Researcher: The target is an HPr family phosphocarrier protein from Kallipyga, possibly one domain of it, and the binder is a minibinder.
Target sequence: MVEKEITINNKMGLQSRAASNFVATAQHFDSDIYLEKNQVIFNGKSIMSLLSMSLSGGESVLVRCDGEDEEEALGAIEDYLNTGIHKL
Starting binder sequence: SAAARRAALRAAIERQFDRVFVAMSPRIDVSAAETLRAGRDAIRYFLERPPESDAELRRRMVEFLRRRFQ

Predicted complex (target, then binder):
Amino acid sequence: MVEKEITINNKMGLQSRAASNFVATAQHFDSDIYLEKNQVIFNGKSIMSLLSMSLSGGESVLVRCDGEDEEEALGAIEDYLNTGIHKL
Amino acid sequence: SAAARRAALRAAIERQFDRVFVAMSPRIDVSAAETLRAGRDAIRYFLERPPESDAELRRRMVEFLRRRFQ
């Protein structure tokens, strides 16, 4: 299990399209992927979970990855959140 | 048990919703509220009308979301 606090550099945060792209990225990995904000845990592979989180640009979130590919998953998630560049 | 089977079915529906919606999302423009409602509606619909297989669930989920977002 690996974790890192990451600041969201996407200007609009994780709304519809950005959240969809996040889930698409997360779906490439076998690891469980969670985001924690204000002690509430959200499933990073669930679009409904991410949309209910209401994460704005400039906010920080704790990302936790747990599985065989956990380090690769965390790296990909960090790259997505830091750059805001569409991957895939 | 019946409760365990229903929970497993709900989880399968949610996973297929996530996969199908994400695949559709580059070509559609829907709000967060519309997405959440669609997810809730899909769960209710497929719990009441269970698919016989994952392949059937995926096909029917694509149809369900196309009708809703097109």
């Amino acid at each position: 299990m690996v974790e890192k606090e990451i600041t969201i550099n996407n200007k609009m945060g994780l709304q519809s399209r950005a959240a969809s792209n996040f889930v698409a990225t997360a779906q490439h990995f076998d690891s469980d992927i969670y985001l924690e904000k204000n002690q509430v845990i959200f499933n990073g592979k669930s679009i409904m979970s991410l949309l209910s989180m209401s994460l704005s640009g400039g906010e920080s979130v704790l990302v936790r990855c747990d599985g065989e590919d956990e380090e690769e998953a965390l790296g990909a998630i960090e790259d997505y959140l830091n750059t805001g560049i569409h991957k895939l | 048990s019946a409760a365990a089977r229903r929970a497993a079915l709900r989880a399968a529906i949610e996973r297929q919703f996530d996969r199908v919606f994400v695949a559709m999302s580059p070509r559609i423009d829907v709000s967060a509220a519309e997405t959440l409602r669609a997810g809730r509606d899909a769960i209710r619909y497929f719990l009441e009308r269970p698919p016989e297989s994952d392949a059937e669930l995926r096909r029917r989920m694509v149809e369900f979301l196309r009708r809703r977002f097109q």
Every structure here is a computer model, and whether a swap helps, hurts or leaves binding alone is likewise a calculation, not a measurement. The first mutant carries Phe17Ile, Phe21Asn and Ser25Gly, all in the binder's helix 1. How does it compare with the start?

Modeller: It is computed to be unfavorable, so the start remains the best design so far. There, binder Phe17 lies against target Ile47 and Met48, binder Phe21 against Ile47, and Ser25 makes slight contact with target Ser20. In the mutant, none of the three is placed with confidence. Losing two large aromatic side chains, one to polar Asn, probably weakens the greasy contact with Ile47, though the swaps can't be separated.

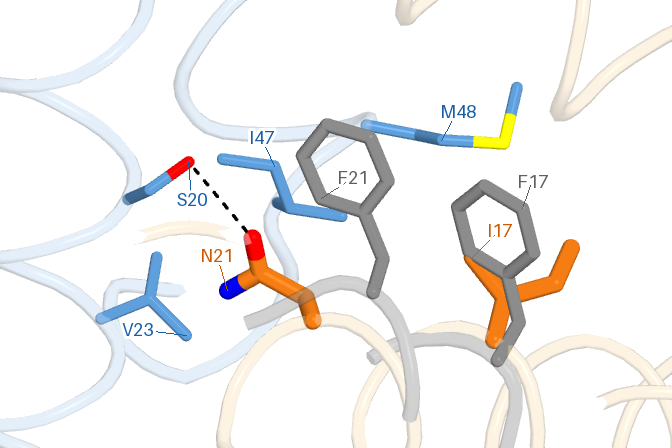
Phe17Ile and Phe21Asn near target Ser20, Val23, Ile47 and Met48, with the old side chains gray, the new ones orange and the target's residues blue. Dashes in these pictures mark polar contacts in a single prediction; the description keeps to bonds found in a majority of the models.

Researcher: Next, Val30Pro in the loop between helices 1 and 2, with Thr35Ile in helix 2.

Modeller: This pair is strongly favored by the calculation and becomes the best design so far. Binder Thr35 already touched target Ile47 and Leu51; Ile35 keeps both and adds Ser16. Residue 30, which had only grazed Ser16, now hydrogen-bonds to it through its backbone, and binder Asp29 forms a salt bridge with target Arg17. A larger, fully nonpolar side chain at 35 plausibly suits Ile47 and Leu51 better, but the proline may matter as much.

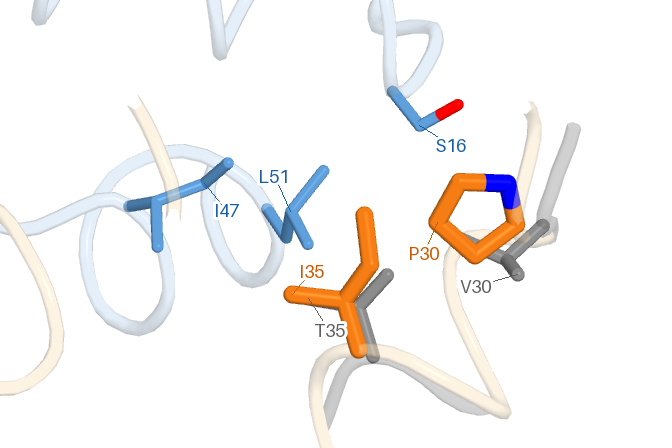
Val30Pro and Thr35Ile beside target Ser16, Ile47 and Leu51.

Researcher: With Pro30 and Ile35 kept, what do Glu14Asp in helix 1 and Glu63Ala in helix 3 do?

Modeller: Together they are predicted to destabilize the complex, so neither is kept. Neither position has a steady contact with the target before or after, so the interface offers no explanation.

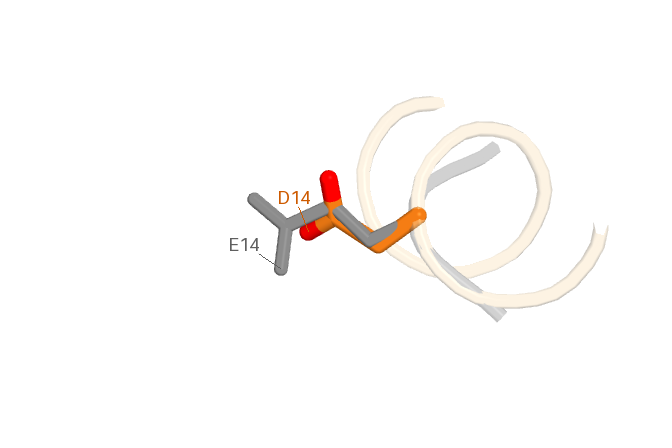
Glu14Asp, with no target residue close enough to be drawn.

Researcher: Then Ile28Leu in the loop, plus Ile35Ser in helix 2?

Modeller: The calculation disfavors this mutant by a wide margin, and the best design so far stands. Leu28 keeps the backbone hydrogen bond to target Arg17 that Ile28 makes. Ser35, however, only brushes Ser16 and Leu51 and loses Ile47, while binder Ala32 comes away from Leu51. A small polar side chain is probably a poor filler for this nonpolar spot.

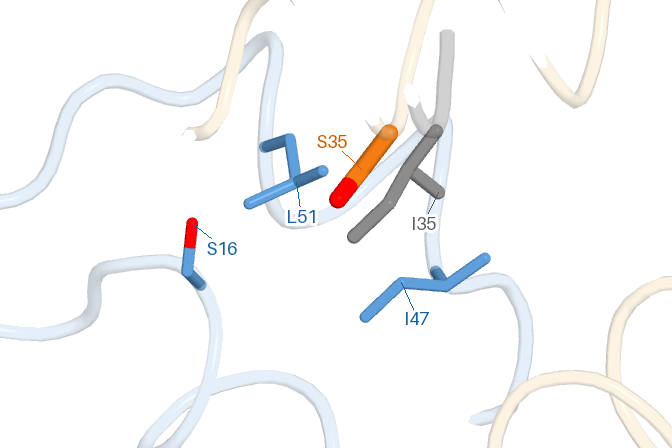
Ile35Ser beside target Ser16, Ile47 and Leu51.

Researcher: What about Asp18Val and Phe21Leu in helix 1, together with Ile35Asn in helix 2?

Modeller: That mutant is computed to be highly unfavorable, and it is dropped. In the best design so far, Asp18 sits against target Ser46, its side chain hydrogen-bonds to the backbone of Ile47, and its own backbone bonds to Gln27. The mutant has no confident placement for any swapped residue. Valine cannot make Asp18's side-chain hydrogen bond, which may be part of the trouble, but three changes arrive at once.

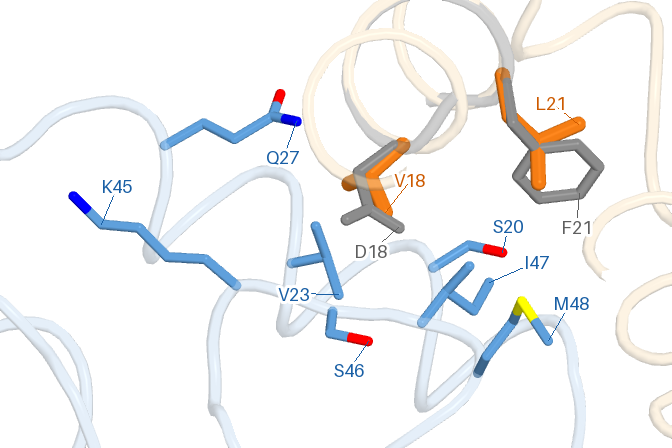
Asp18Val and Phe21Leu, laid onto the earlier design's pose, near target Ser20, Val23, Gln27, Lys45, Ser46, Ile47 and Met48.

Researcher: Two more in helix 1: Phe21Ile and Ser25Pro.

Modeller: They are predicted to destabilize the complex severely, and the best design so far is unchanged. Yet the listed contacts survive: Ile21 still rests on target Ile47, and residue 25 still hydrogen-bonds to Arg17 through its backbone. The contacts therefore don't account for the size of the loss.

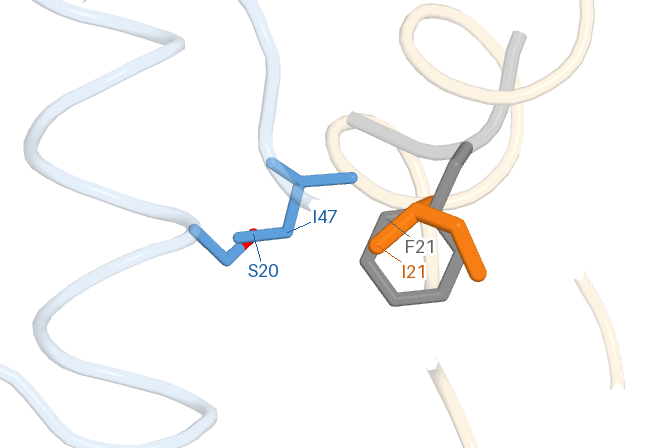
Phe21Ile near target Ser20 and Ile47.

Researcher: Consider Ser25His in helix 1, with Ile35Thr and Gly39Leu in helix 2.

Modeller: The calculation is heavily against it, so none of these swaps is carried forward. Before, Ser25 bonds to target Arg17 through its backbone, Ile35 covers Ser16, Ile47 and Leu51, and Gly39 lightly touches Met48. Afterwards, none has a trustworthy position. The bulk added at 25 and 39 may crowd the contact, though the mutant can't show which swap matters.

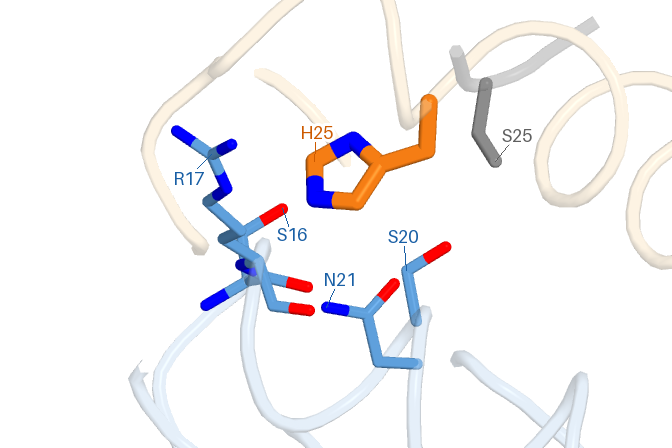
Ser25His near target Ser16, Arg17, Ser20 and Asn21.

Researcher: In the loop, how do Asp29Glu and Pro30Leu fare?

Modeller: Very unfavorably, by computation; Asp29 and Pro30 stay. Glu29 retains the salt bridge to target Arg17, as its matching charge allows, and residue 30 retains its backbone hydrogen bond to Ser16. With both contacts preserved, the reason for the large drop isn't visible at the interface.

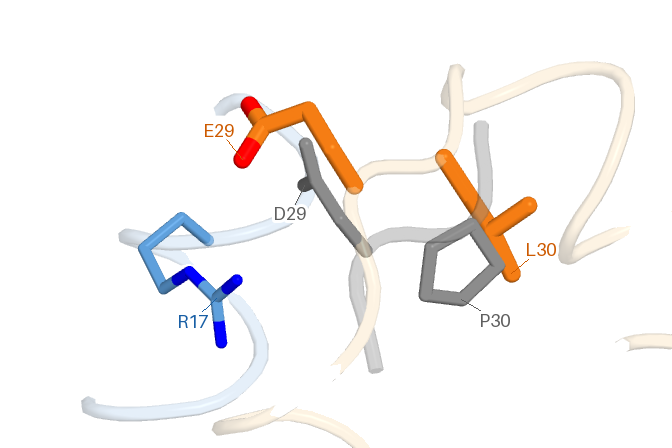
Asp29Glu and Pro30Leu near target Arg17.

Researcher: And Arg19Ser in helix 1 with Ile35Val in helix 2?

Modeller: This mutant is predicted to be far less stable as a complex, and the best design so far holds. Residue 19 grazes target Gln27 either way. Val35 stays on Leu51 but loses Ser16 and Ile47, perhaps because it is smaller than isoleucine. A new hydrogen bond from binder Ser25 to target Ser20 evidently doesn't make up the difference.

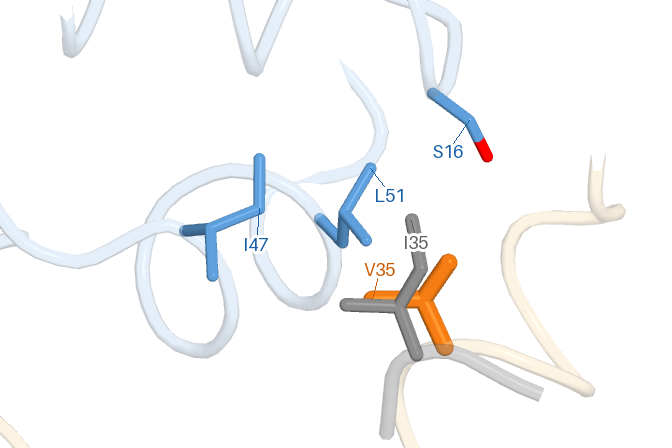
Ile35Val beside target Ser16, Ile47 and Leu51.

Researcher: Asp18Glu in helix 1 and Ala32Leu in helix 2 come next.

Modeller: Both are set aside, since the pair is strongly disfavored by the calculation. Asp18 had its contacts with target Gln27, Ser46 and Ile47, and Ala32 lay on Leu51; neither replacement is confidently placed. Glutamate keeps the charge but is longer, and leucine is bulkier than alanine, so poor fit is a reasonable guess for either.

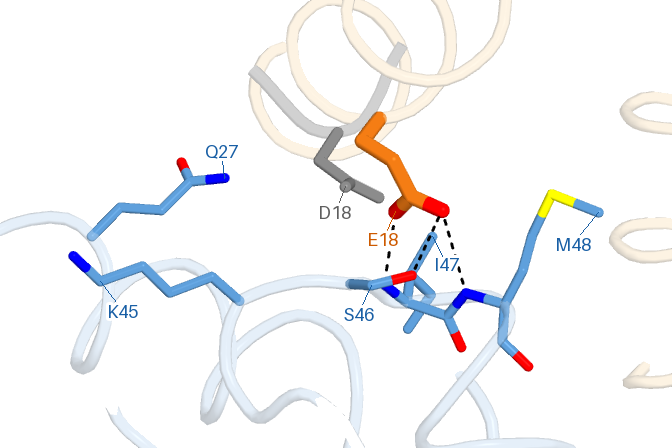
Asp18Glu near target Gln27, Lys45, Ser46, Ile47 and Met48.

Researcher: Now Ile28Leu and Pro30Ser in the loop, with Ile43Thr in helix 2.

Modeller: The complex is predicted to be greatly destabilized, leaving the best design so far in place. Residues 28 and 30 keep their backbone hydrogen bonds to target Arg17 and Ser16. What disappears is the salt bridge between binder Asp29 and Arg17, along with Ile43's light touch on Met48. Losing that charge pairing may contribute, but no single swap can be blamed.

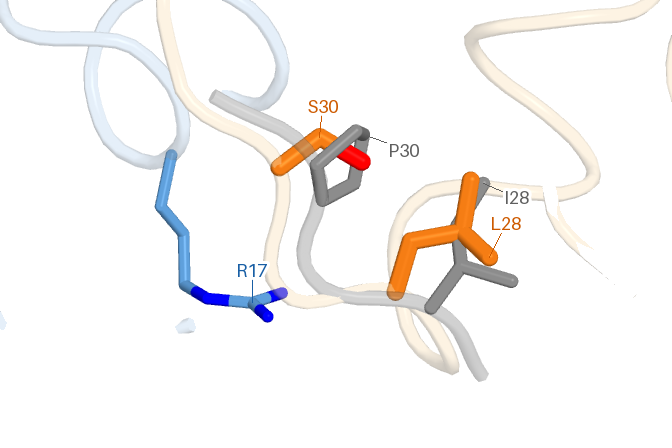
Ile28Leu and Pro30Ser near target Arg17.

Researcher: What follows from Phe17Leu in helix 1 and Leu36Lys in helix 2?

Modeller: A large computed penalty, so both original residues remain. Phe17 covers target Ile47 and Met48, whereas Leu17 only skims Met48. Leu36 touches Met48 and Leu51, whereas Lys36 keeps only Leu51. Ile35 also lets go of Ile47. A charged lysine against these nonpolar residues is likely unfavorable, as is the loss of the aromatic ring.

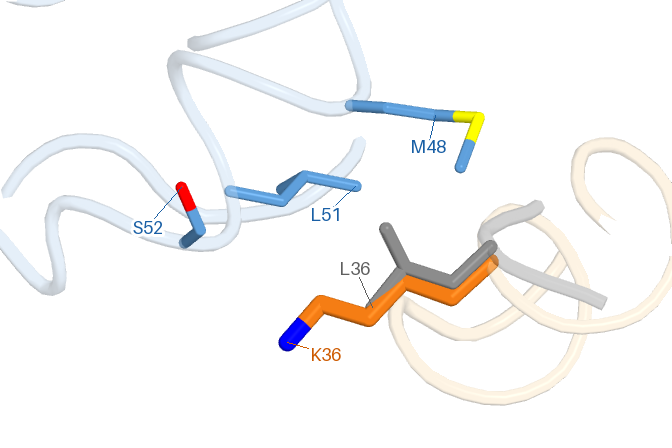
Leu36Lys beside target Met48, Leu51 and Ser52.

Researcher: Try Glu14Asp and Asp18Ser in helix 1, with Ala32Pro in helix 2.

Modeller: This combination is computed to be favorable, and all three swaps join the best design so far. Asp14 gains a hydrogen bond to target Ser46. Ser18 keeps the side-chain bond to the backbone of Ile47 but gives up Gln27 and its packing on Ser46. Pro32 touches Ser16 and Leu51 only lightly, and Pro30 loses its backbone bond to Ser16. The new bond from Asp14 may offset these losses, but the credit belongs to the set.

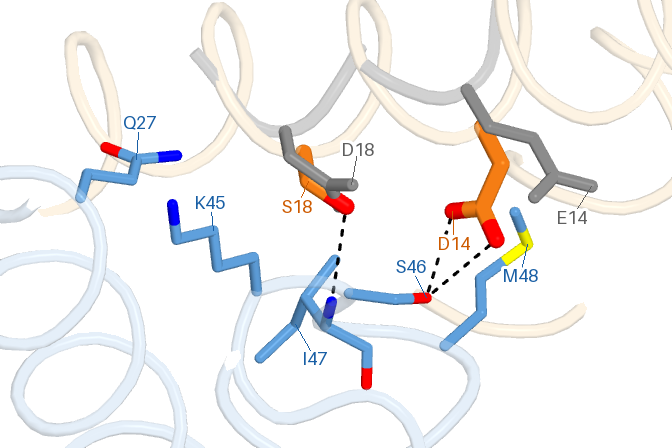
Glu14Asp and Asp18Ser near target Gln27, Lys45, Ser46, Ile47 and Met48.

Researcher: On that new background, Phe17Ile in helix 1 and Pro32Leu in helix 2?

Modeller: They are predicted to destabilize the complex by a large margin, and neither is kept. Ile17 barely reaches target Ile47 and Met48, and binder Ile35 loses Ile47. Leu32 does settle on Leu51, and Ser18 gains a hydrogen bond to the backbone of Lys45. Those gains apparently don't replace the broad aromatic surface of Phe17.

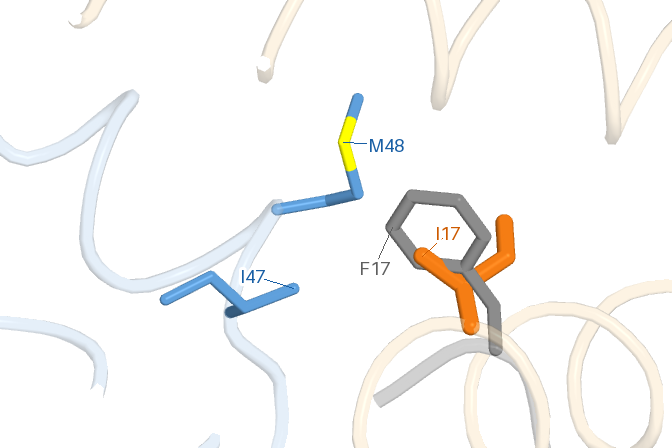
Phe17Ile near target Ile47 and Met48.

Researcher: How about Ser18Thr in helix 1 with Pro32Ala in helix 2?

Modeller: The calculation calls it neutral, so the best design so far stays as it is. Thr18 keeps the hydrogen bond to the backbone of target Ile47 and adds packing on Ser46 and Ile47. Ala32 rests on Leu51 and bonds to Ser16 through its backbone. Against that, Ile35 loses Ile47, so gains and losses may roughly cancel.

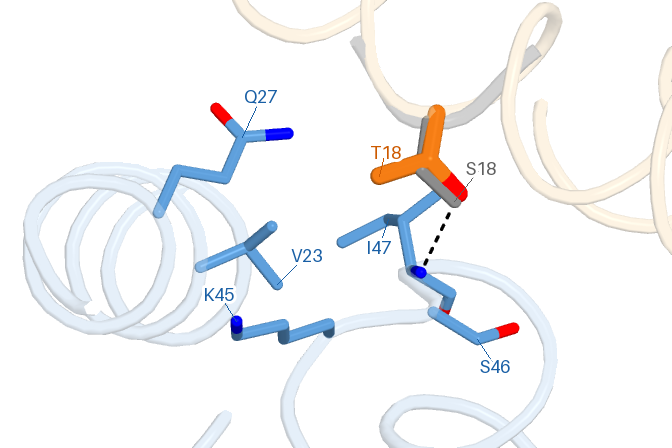
Ser18Thr near target Val23, Gln27, Lys45, Ser46 and Ile47.

Researcher: Asp14Tyr and Phe17Tyr, both in helix 1?

Modeller: Strongly unfavorable, as computed, and both are discarded. Tyr17 holds on to target Ile47 and Met48. Tyr14 trades Asp14's hydrogen bond with Ser46 for packing on Met48, while binder Ile43 loses its own place on Met48. Perhaps the bulky Tyr14 competes with Ile43 there, but Tyr17's added polar group could also count.

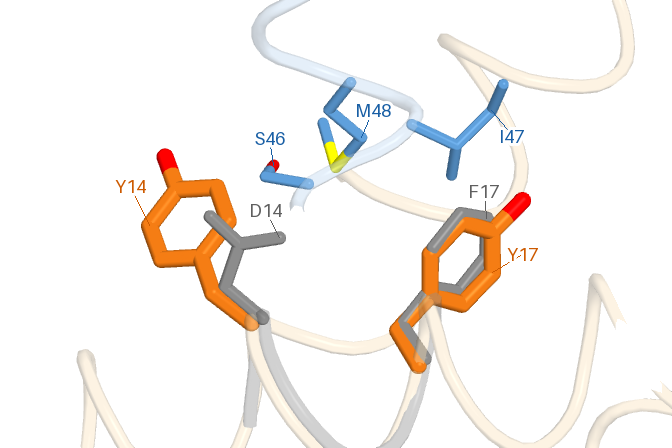
Asp14Tyr and Phe17Tyr near target Ser46, Ile47 and Met48.

Researcher: Then Val22Phe and Ser25Gln in helix 1, plus Gly39Ile in helix 2.

Modeller: This mutant is disfavored by a wide margin, and the best design so far is retained. Val22 normally nestles against target Val23 and Ala24, Ser25 bonds to Arg17 through its backbone, and Gly39 grazes Met48. None of the replacements is confidently placed. All three are larger, so crowding is a plausible cause.

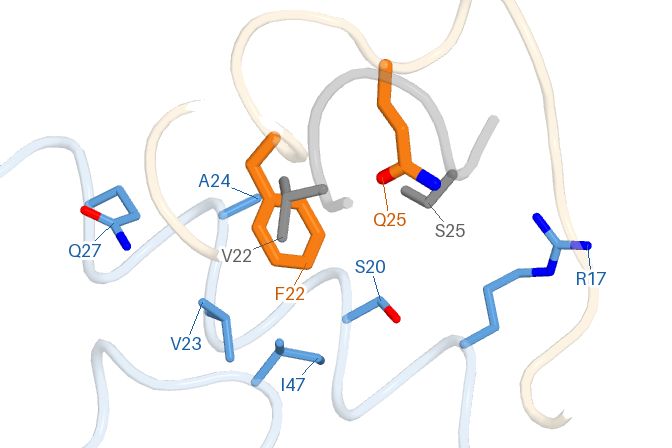
Val22Phe and Ser25Gln near target Arg17, Ser20, Val23, Ala24, Gln27 and Ile47.

Researcher: And Asp14Met with Phe21Met, again in helix 1?

Modeller: The pair is predicted to be severely destabilizing and is not adopted. Met14 merely grazes target Ser46, where Asp14 hydrogen-bonds, and Met21 has no steady contact in place of Phe21's packing on Ile47. Pro32 moves onto Leu51, which evidently isn't enough. Methionine lacks both the charge of Asp14 and the aromatic ring of Phe21, a likely reason for the loss.

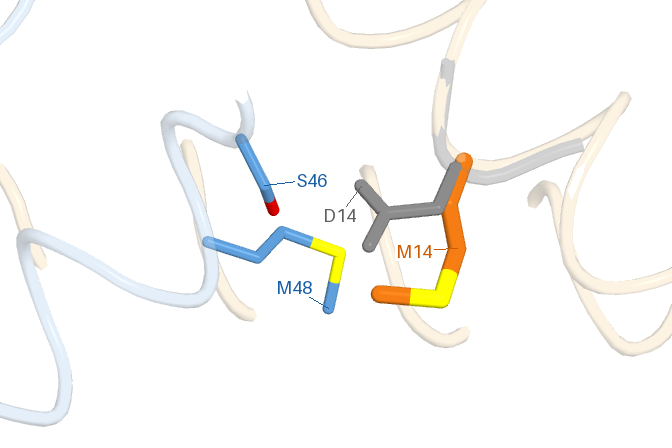
Asp14Met near target Ser46 and Met48.

Researcher: So which design finishes on top?

Modeller: The one carrying Glu14Asp, Asp18Ser, Val30Pro, Ala32Pro and Thr35Ile, computed to be far more favorable than the start.
Final binder sequence: SAAARRAALRAAIDRQFSRVFVAMSPRIDPSPAEILRAGRDAIRYFLERPPESDAELRRRMVEFLRRRFQ

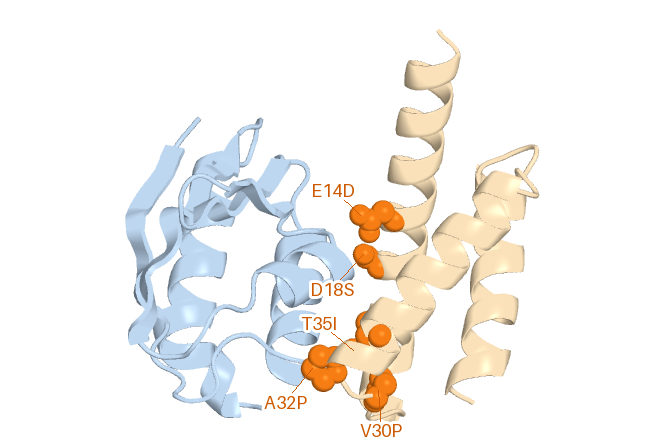
The whole final complex, target pale blue and binder pale orange, with the swapped side chains Asp14, Ser18, Pro30, Pro32 and Ile35 as orange spheres.

Researcher: What does this target want from a binder?

Modeller: The predictions favor a nonpolar core over target Ile47, Met48 and Leu51. Binder Phe17 and Phe21 serve it from helix 1, and Ile35, Leu36 and Ile43 from helix 2. Every mutant that replaces either phenylalanine scores worse, even where contacts persist, so large aromatics look best there. At 35, isoleucine is favored over Ser, Asn, Thr and Val, always with other swaps alongside. Lysine at 36 is best avoided.

Around that core, small and polar residues suit the edge. At 18, Ser and Thr, which both hydrogen-bond to the backbone of Ile47, appear interchangeable, while Val and Glu appear only in losing mutants. Asp14 seems useful for Ser46 alongside Ser18 and Pro32, though the same residue did not rescue an earlier mutant. Val22 fits against Val23 and Ala24, and Ser25 and Ile28 reach Arg17 through their backbones. Larger side chains at 22, 25 and 39 are worth avoiding, with the caution that they were tried together with other swaps.

In the loop, Pro30 belongs to the favored set, and both mutants that replace it lose. Position 32 is less clear: Pro and Ala look similar, while Leu does poorly in company. Finally, keeping a contact is no guarantee, since several mutants preserve theirs and are still predicted to be much worse.